User: Which surface does this antibody Fv cover on its target, the large ribosomal subunit protein mL53 from Gastropoda?

Target: MAFAIRKATTYLIKRMHLRPVRRVKFTFDPYMKNAVSIRDVASTLHMPDILETNQGTLLKFDIKSDRSEPQMDVEFNDGHKLIFKTGHLTQLEILDYLYELVDEKDPKKSEGPEIATKSSKIGKMKGKKK

Starting Fv: VH: EVQLVQSGAEVKKPGSSVKVSCKASGGSSSSYGFSWVRQAPGQGLEWMGAIITIYGLTNYAQKFQGRVTITADESTSTAYMELSSLRSEDTAVYYCARRGEGGEALKYWGQGTLVTVSS VL: NFMLTQPHSVSESPGKTVTISCTRSSGGDGRLIVQWYQQRPGSAPTTVIYENNERSSGVPDRFSGSIDSSSNSASLTISGLKTEDEADYYCQSYGSGFYGRVFGGGTKLTVL

Backbone model:
């Protein structure tokens, strides 16, 4: 089971991108035991391969000392705001849901089979279709 | 806005199997997690299991382990739940659901599929 | 490996306040976190409260949620009761493994 979870997490990391993301804020208290998953997600989103998908994305930390529950705030380029209450979520659960949303909002995806043109910058994303 | 549409009602004999489908529309489903929840007549909600579609990784409630199989086809945005060795106590409405609200709540629900098991 | 216990039914008059409890059995550990769902006959459930006290989009502020760590319980409170609030209410917490969920037995609310 742990092996399968690690493989699924690796699979999501390899597909993850920040193209539709304007900013992400990671809020947590380092003394809280339930902050491991938000730390793991923060580490993932700072990977060079992911950062280079959108160099304009602002990644910000808000470190607390007041026993605040961990929280990840995501703002998308279209103005949609999403809050993850991460204290009871695993890294896999957070990345799975984040990937769903970045895939849905990906400016490079298309509605059908890839139609190759000079403007195919909005072309197919594997995660959107197949 | 995500919509979940399930396959129609079924009548089954004891000992047989049923496979209920759940198609998502109005959004991306390539990495969506589907959950399955059932409700026997006059009874409460009972979580059966879930799947991470993009990798096919499943988690089943212990009560259904060995009888339930949850699968998904990300190319068609469709999840399936198959329950085998049916008994009369498996008569219920079966729901598929997806999370929202940052992942905590099951926000999007299918209309439910009545499965009746009778001889 | 734990259960969530709710009263089978509660009733109260229009305009009054009702509280529906949800108590976690001793088999659970960690902070109690619940979601609350409303279900009308013949319909799928809808989310009213998530993460103990956050209202889902479109839910009136007369619905509120709270937790009592000392009694290992959560509560859904509905003030200014309306006849349209008559429904079944379920609490739900995190179960084992990813996306695991445990539901309470449900509470039928009658508005007399």
């Amino acid at each position: 089971m742990a092996f399968a979870i690690r493989k699924a997490t690796t699979y999501l990391i390899k597909r993850m991108h920040l193209r539709p993301v304007r900013r992400v804020k990671f809020t947590f208290d380092p003394y809280m035991k339930n902050a491991v998953s938000i730390r793991d997600v923060a580490s993932t989103l700072h990977m060079p391969d992911i950062l280079e998908t959108n160099q304009g994305t602002l990644l910000k930390f808000d470190i607390k000392s007041d026993r605040s529950e961990p929280q990840m705030d995501v703002e998308f380029n279209d103005g949609h705001k999403l809050i993850f209450k991460t204290g009871h979520l695993t890294q896999l659960e957070i990345l799975d849901y984040l990937y769903e949303l970045v895939d849905e909002k990906d400016p490079k995806k298309s509605e059908g089979p890839e139609i190759a043109t000079k403007s195919s910058k909005i072309g197919k994303m594997k995660g959107k279709k197949k | 806005e995500v919509q979940l549409v399930q396959s129609g009602a079924e009548v089954k004999k004891p000992g047989s199997s049923v496979k209920v489908s759940c198609k998502a529309s109005g959004g991306s489903s390539s990495s969506y997690g589907f959950s399955w929840v059932r409700q026997a007549p006059g009874q409460g909600l009972e979580w059966m299991g879930a799947i991470i579609t993009i990798y096919g990784l499943t988690n089943y409630a212990q009560k259904f382990q060995g009888r339930v199989t949850i699968t998904a086809d990300e190319s068609t945005s469709t999840a399936y739940m198959e329950l085998s060795s049916l008994r009369s106590e498996d008569t219920a409405v079966y729901y598929c659901a997806r999370r929202g609200e940052g992942g905590e709540a099951l926000k999007y629900w299918g209309q439910g599929t009545l499965v009746t098991v009778s001889s | 490996n734990f259960m969530l216990t709710q009263p089978h039914s509660v009733s109260e008059s229009p305009g009054k306040t009702v509280t529906i409890s949800c108590t976690r059995s001793s088999g659970g550990d960690g902070r109690l976190i619940v979601q609350w769902y409303q279900q009308r006959p013949g319909s799928a459930p809808t989310t009213v409260i998530y993460e103990n006290n956050e209202r889902s989009s479109g839910v009136p502020d007369r619905f509120s949620g709270s937790i009592d760590s000392s009694s290992n319980s959560a509560s859904l409170t509905i003030s200014g009761l309306k006849t349209e609030d008559e429904a079944d209410y379920y609490c739900q917490s995190y179960g084992s493994g990813f996306y695991g969920r445990v539901f309470g037995g449900g509470t039928k609310l009658t508005v007399l």

Model: It covers a helix near the target's N-terminus, a later helix rich in acidic residues, and a neighbouring strand and loops. The structures and binding outcomes here all come from computational prediction, not measurement. Numbering runs sequentially along each chain.

User: What happens with heavy-chain threonine in place of Ser28, proline in place of Tyr32 and phenylalanine in place of Tyr55?

Model: Ser28 rests against target Glu104, Tyr32 grazes Glu100, and Tyr55 covers Lys7, Ala8 and Tyr11. The modelled interaction gets much weaker. No reliable pose emerges, and no single substitution can be blamed.

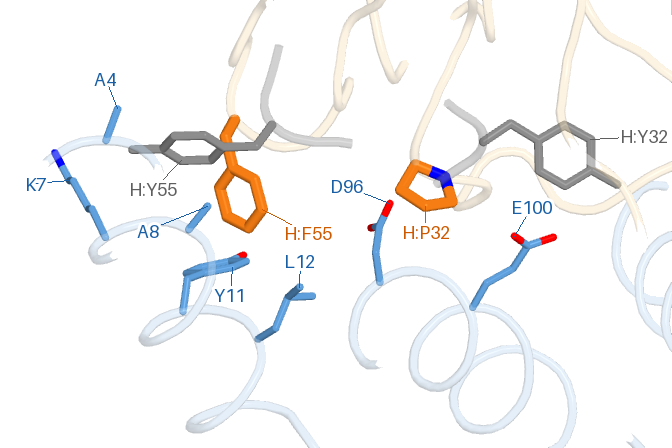
Heavy-chain Phe55 and Pro32 near target Tyr11 and Glu100, with old side chains gray, new ones orange and target residues blue. Throughout, dashed lines are the polar contacts of just the one model drawn; the text counts only contacts that most of the models share.

User: And phenylalanine in place of heavy-chain Ser29?

Model: Ser29 has no lasting target contact. This variant's modelled interaction is far weaker, and its placement is uncertain, so contacts offer no explanation.

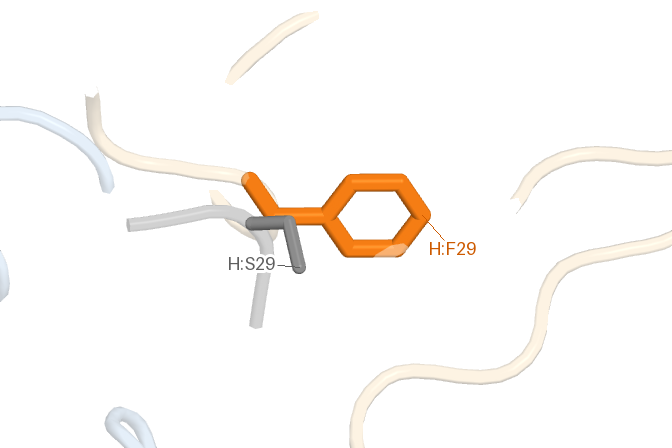
Phenylalanine in place of heavy-chain Ser29, overlaid on the earlier pose, with no target residue nearby.

User: Isoleucine in place of heavy-chain Gly100?

Model: This CDR-H3 glycine makes no steady contact. The modelled interaction weakens sharply, leaving no dependable pose. The loop may need glycine's flexibility or small size.

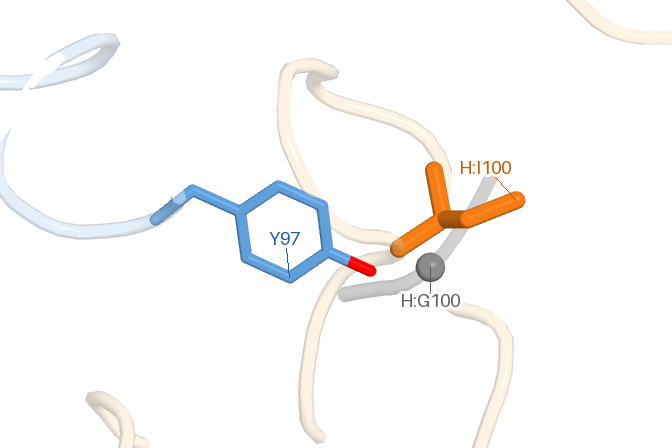
Isoleucine in place of heavy-chain Gly100, overlaid on the earlier pose near target Tyr97.

User: What about arginine in place of heavy-chain Ile54?

Model: Ile54 sits against target Tyr11, Leu12 and Tyr99. The modelled interaction gets weaker, with no trustworthy pose. A charge may suit this hydrophobic patch poorly, at least with these neighbours. The starting Fv remains the best design so far.

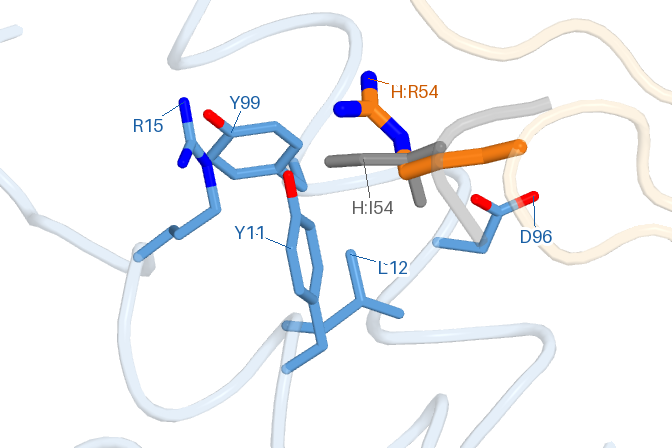
Arginine in place of heavy-chain Ile54, near target Tyr11, Leu12 and Tyr99.

User: Suppose that arginine comes with heavy-chain phenylalanine in place of Tyr55 and isoleucine in place of Glu104?

Model: Ile54 and Tyr55 flank target Tyr11, while heavy-chain Glu104 only brushes target Ile83 and Lys85. The modelled interaction gets stronger, and all three substitutions carry forward.

In a shifted pose, Arg54 lies against target Tyr11 and Tyr99, Phe55 against Ala8, Tyr11 and Leu12, and Ile104 against Leu89. Backbone hydrogen bonds form to target Tyr97, Ile83 and His88, while a salt bridge to Lys85 disappears. Better hydrophobic packing may offset the arginine's cost, though the contributions cannot be separated.

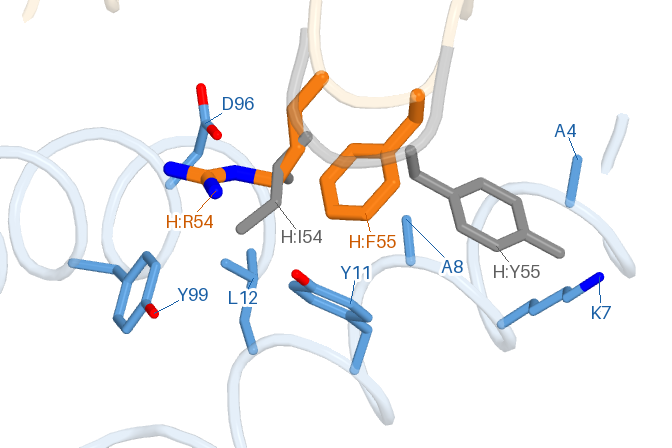
Heavy-chain Arg54 and Phe55 near target Ala8, Tyr11, Leu12 and Tyr99.

User: On that background, how does phenylalanine in place of heavy-chain Ser29 fare?

Model: Ser29 still lacks a steady partner. The result is a weaker modelled interaction. Phe29 finds no partner either, but the pose moves: heavy-chain Ser31 meets target Glu100, heavy-chain Arg98 loses its salt bridge there, and hydrogen bonds to target Ile83 and His88 go. The effect is probably indirect.

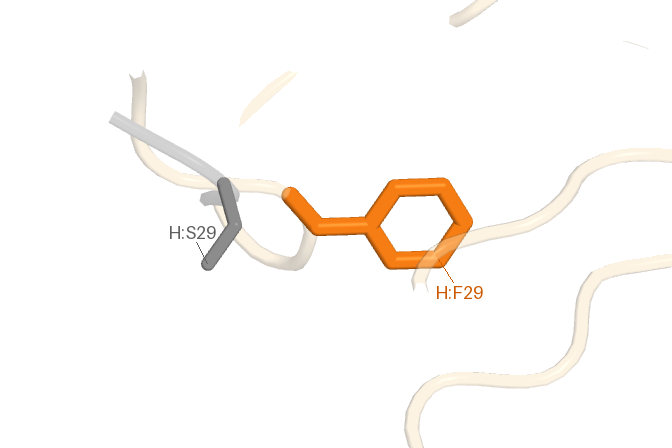
Phenylalanine in place of heavy-chain Ser29, with the old binder overlaid on the new pose and no target residue nearby.

User: And that substitution together with light-chain tyrosine in place of Ile33 and isoleucine in place of Phe98?

Model: Ile33 touches target His88, and Phe98 touches Leu92 and Glu93. Together the three strengthen the modelled interaction, giving the best design so far.

Tyr33 spreads across target Glu69, Lys85, Gly87 and His88, Ile98 keeps the same partners, and Phe29 still has none. Target His88 gains a hydrogen bond from light-chain Glu51 but loses those from the CDR-L1 backbone. The broad tyrosine ring plausibly helps, although no variant isolates it.

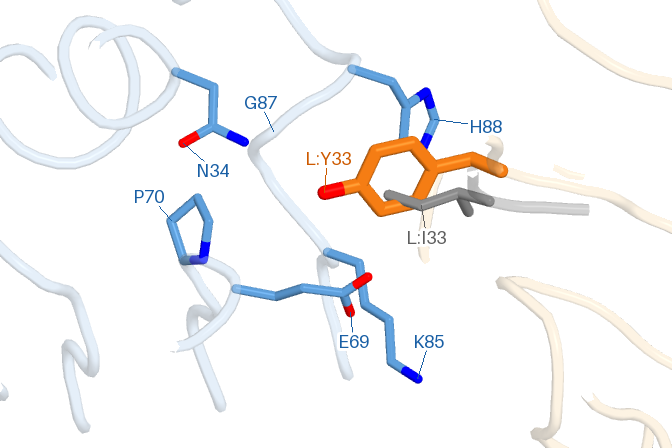
Tyrosine in place of light-chain Ile33, near target Glu69, Lys85, Gly87 and His88.

User: What does threonine in place of heavy-chain Glu101 do?

Model: Glu101 hydrogen-bonds through its backbone to target Tyr97. The modelled interaction becomes much weaker. Thr101 instead leans on target Glu100 and Leu101, and the pose shifts, removing the packing of heavy-chain Ile52 and Arg99 against target Asp96. Threonine's branching may reshape the loop.

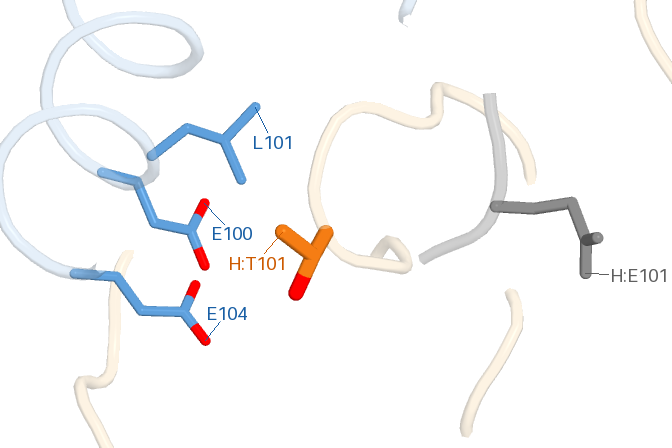
Threonine in place of heavy-chain Glu101, near target Glu100 and Leu101, with the old binder overlaid on the new pose.

User: Serine in place of heavy-chain Tyr32?

Model: Tyr32 scarcely reaches target Glu100. The modelled interaction is stronger, so serine is kept. It too only skims Glu100, and the contacts do not explain the gain.

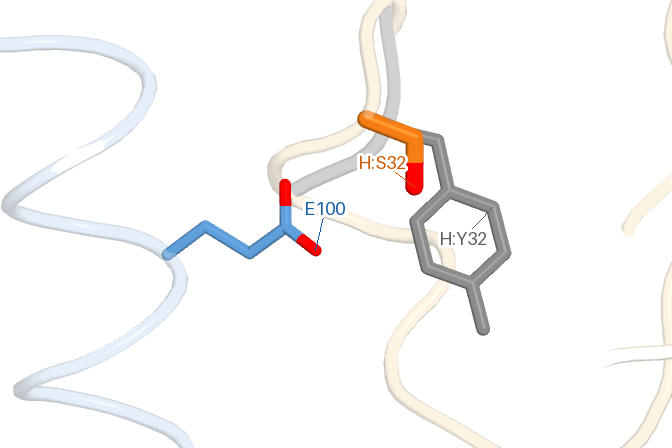
Serine in place of heavy-chain Tyr32, near target Glu100.

User: How about glycine in place of heavy-chain Arg99?

Model: Arg99 lies against target Asp96 and Tyr97 and forms salt bridges with Asp96 and Glu100. Without it, the modelled interaction is far weaker. Glycine hardly reaches Tyr97, and CDR-H3 loses backbone hydrogen bonds. Heavy-chain Arg54 picks up target Asp96, but apparently cannot replace a long cation spanning both acids.

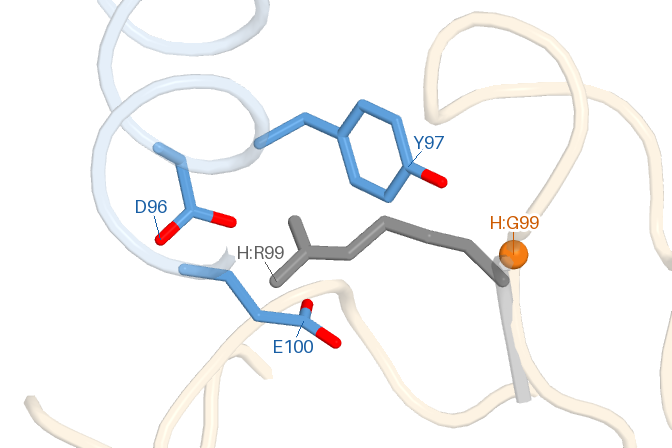
Glycine in place of heavy-chain Arg99, near target Asp96, Tyr97 and Glu100.

User: Tryptophan in place of heavy-chain Gly103?

Model: Gly103 hydrogen-bonds to target Ile83, backbone to backbone. This substitution greatly weakens the modelled interaction. Tryptophan makes no steady contact, and heavy-chain Ile52 leaves target Asp96. The bulky ring probably keeps the loop from approaching the strand.

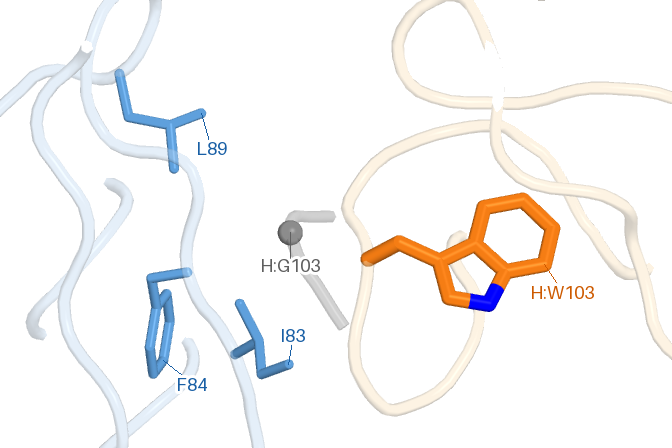
Tryptophan in place of heavy-chain Gly103, near target Ile83, Phe84 and Leu89.

User: And lysine in place of light-chain Tyr94?

Model: Tyr94 rests on target His88. The modelled interaction gets stronger, making this the best design so far. Lys94 forms a salt bridge with target Glu93, whose backbone gains a hydrogen bond from light-chain Tyr99. Charge pairing seems to outweigh the loss of some heavy-chain packing and the backbone bond to target Ile83.

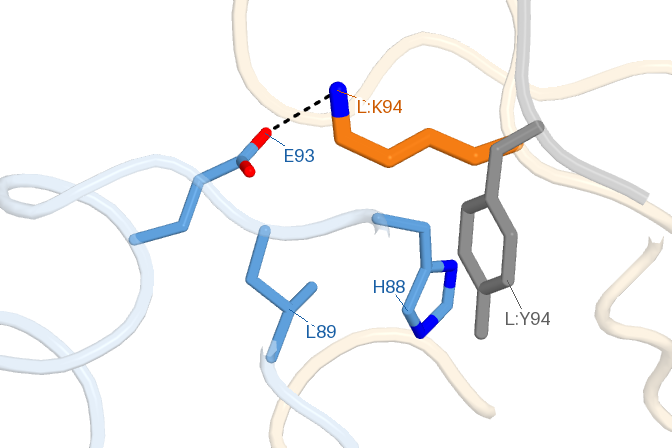
Lysine in place of light-chain Tyr94, near target His88, Leu89 and Glu93.

User: What about lysine in place of light-chain Tyr99?

Model: This tyrosine lies against target Glu93 and hydrogen-bonds to both Glu93 and Asp96. A much weaker modelled interaction follows. Lysine holds no steady contact, and light-chain Ile98 loses target Leu92. Positive charge alone appears insufficient here, despite the nearby acids.

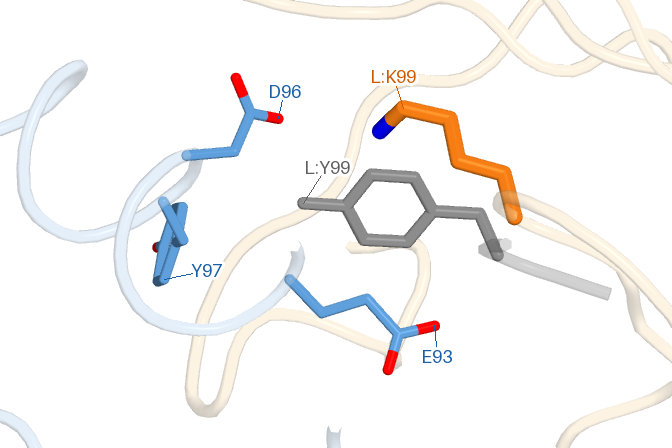
Lysine in place of light-chain Tyr99, near target Glu93, Asp96 and Tyr97.

User: And histidine in place of light-chain Tyr99?

Model: The same tyrosine contacts with target Glu93 and Asp96 are involved. The modelled interaction again weakens greatly. Histidine keeps a hydrogen bond to Asp96 but loses Glu93, suggesting that engaging both takes tyrosine's larger ring and hydroxyl.

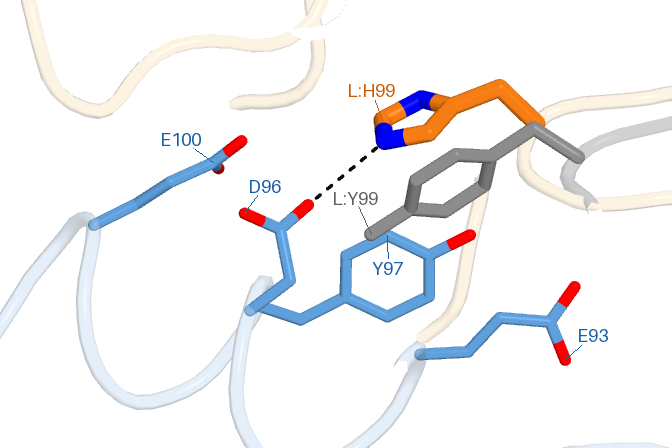
Histidine in place of light-chain Tyr99, near target Glu93, Asp96 and Tyr97.

User: Which design is best overall?

Model: The variant that adds light-chain Lys94, with a confidently predicted interface and a far stronger modelled interaction than the start. It also carries heavy-chain Phe29, Ser32, Arg54, Phe55 and Ile104, and light-chain Tyr33 and Ile98.

Its sequence: VH: EVQLVQSGAEVKKPGSSVKVSCKASGGSFSSSGFSWVRQAPGQGLEWMGAIITRFGLTNYAQKFQGRVTITADESTSTAYMELSSLRSEDTAVYYCARRGEGGIALKYWGQGTLVTVSS VL: NFMLTQPHSVSESPGKTVTISCTRSSGGDGRLYVQWYQQRPGSAPTTVIYENNERSSGVPDRFSGSIDSSSNSASLTISGLKTEDEADYYCQSKGSGIYGRVFGGGTKLTVL

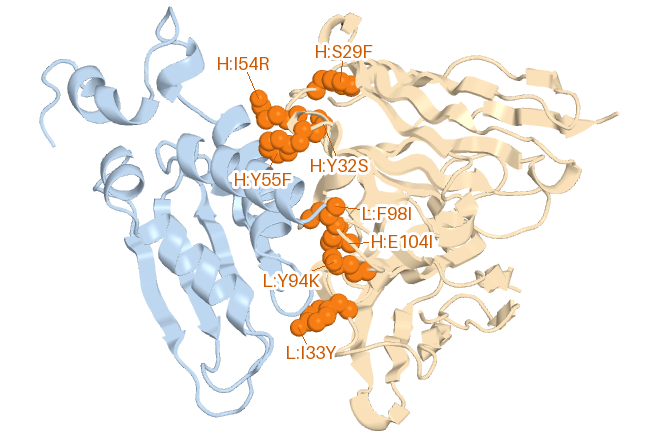
The whole complex, with the target pale blue, the binder pale orange and substituted side chains as orange spheres.

User: What does this target want from a binder?

Model: The predictions favor well-placed cations along the acidic helix: heavy-chain Arg99 at target Asp96 and Glu100, heavy-chain Arg98 at Glu100, and light-chain Lys94 at Glu93, alongside a tyrosine at light-chain position 99. On evidence from combined substitutions, they also favor hydrophobic or aromatic cover: heavy-chain Phe55 on the N-terminal helix, heavy-chain Ile104 on target Leu89, and light-chain Tyr33 around target His88.

In the heavy chain, they prefer serine to tyrosine at position 32, and disfavor bulk at Gly100 or Gly103, threonine at 101, and Phe29 or Arg54 introduced alone. They also argue against giving up heavy-chain Arg99 or light-chain Tyr99.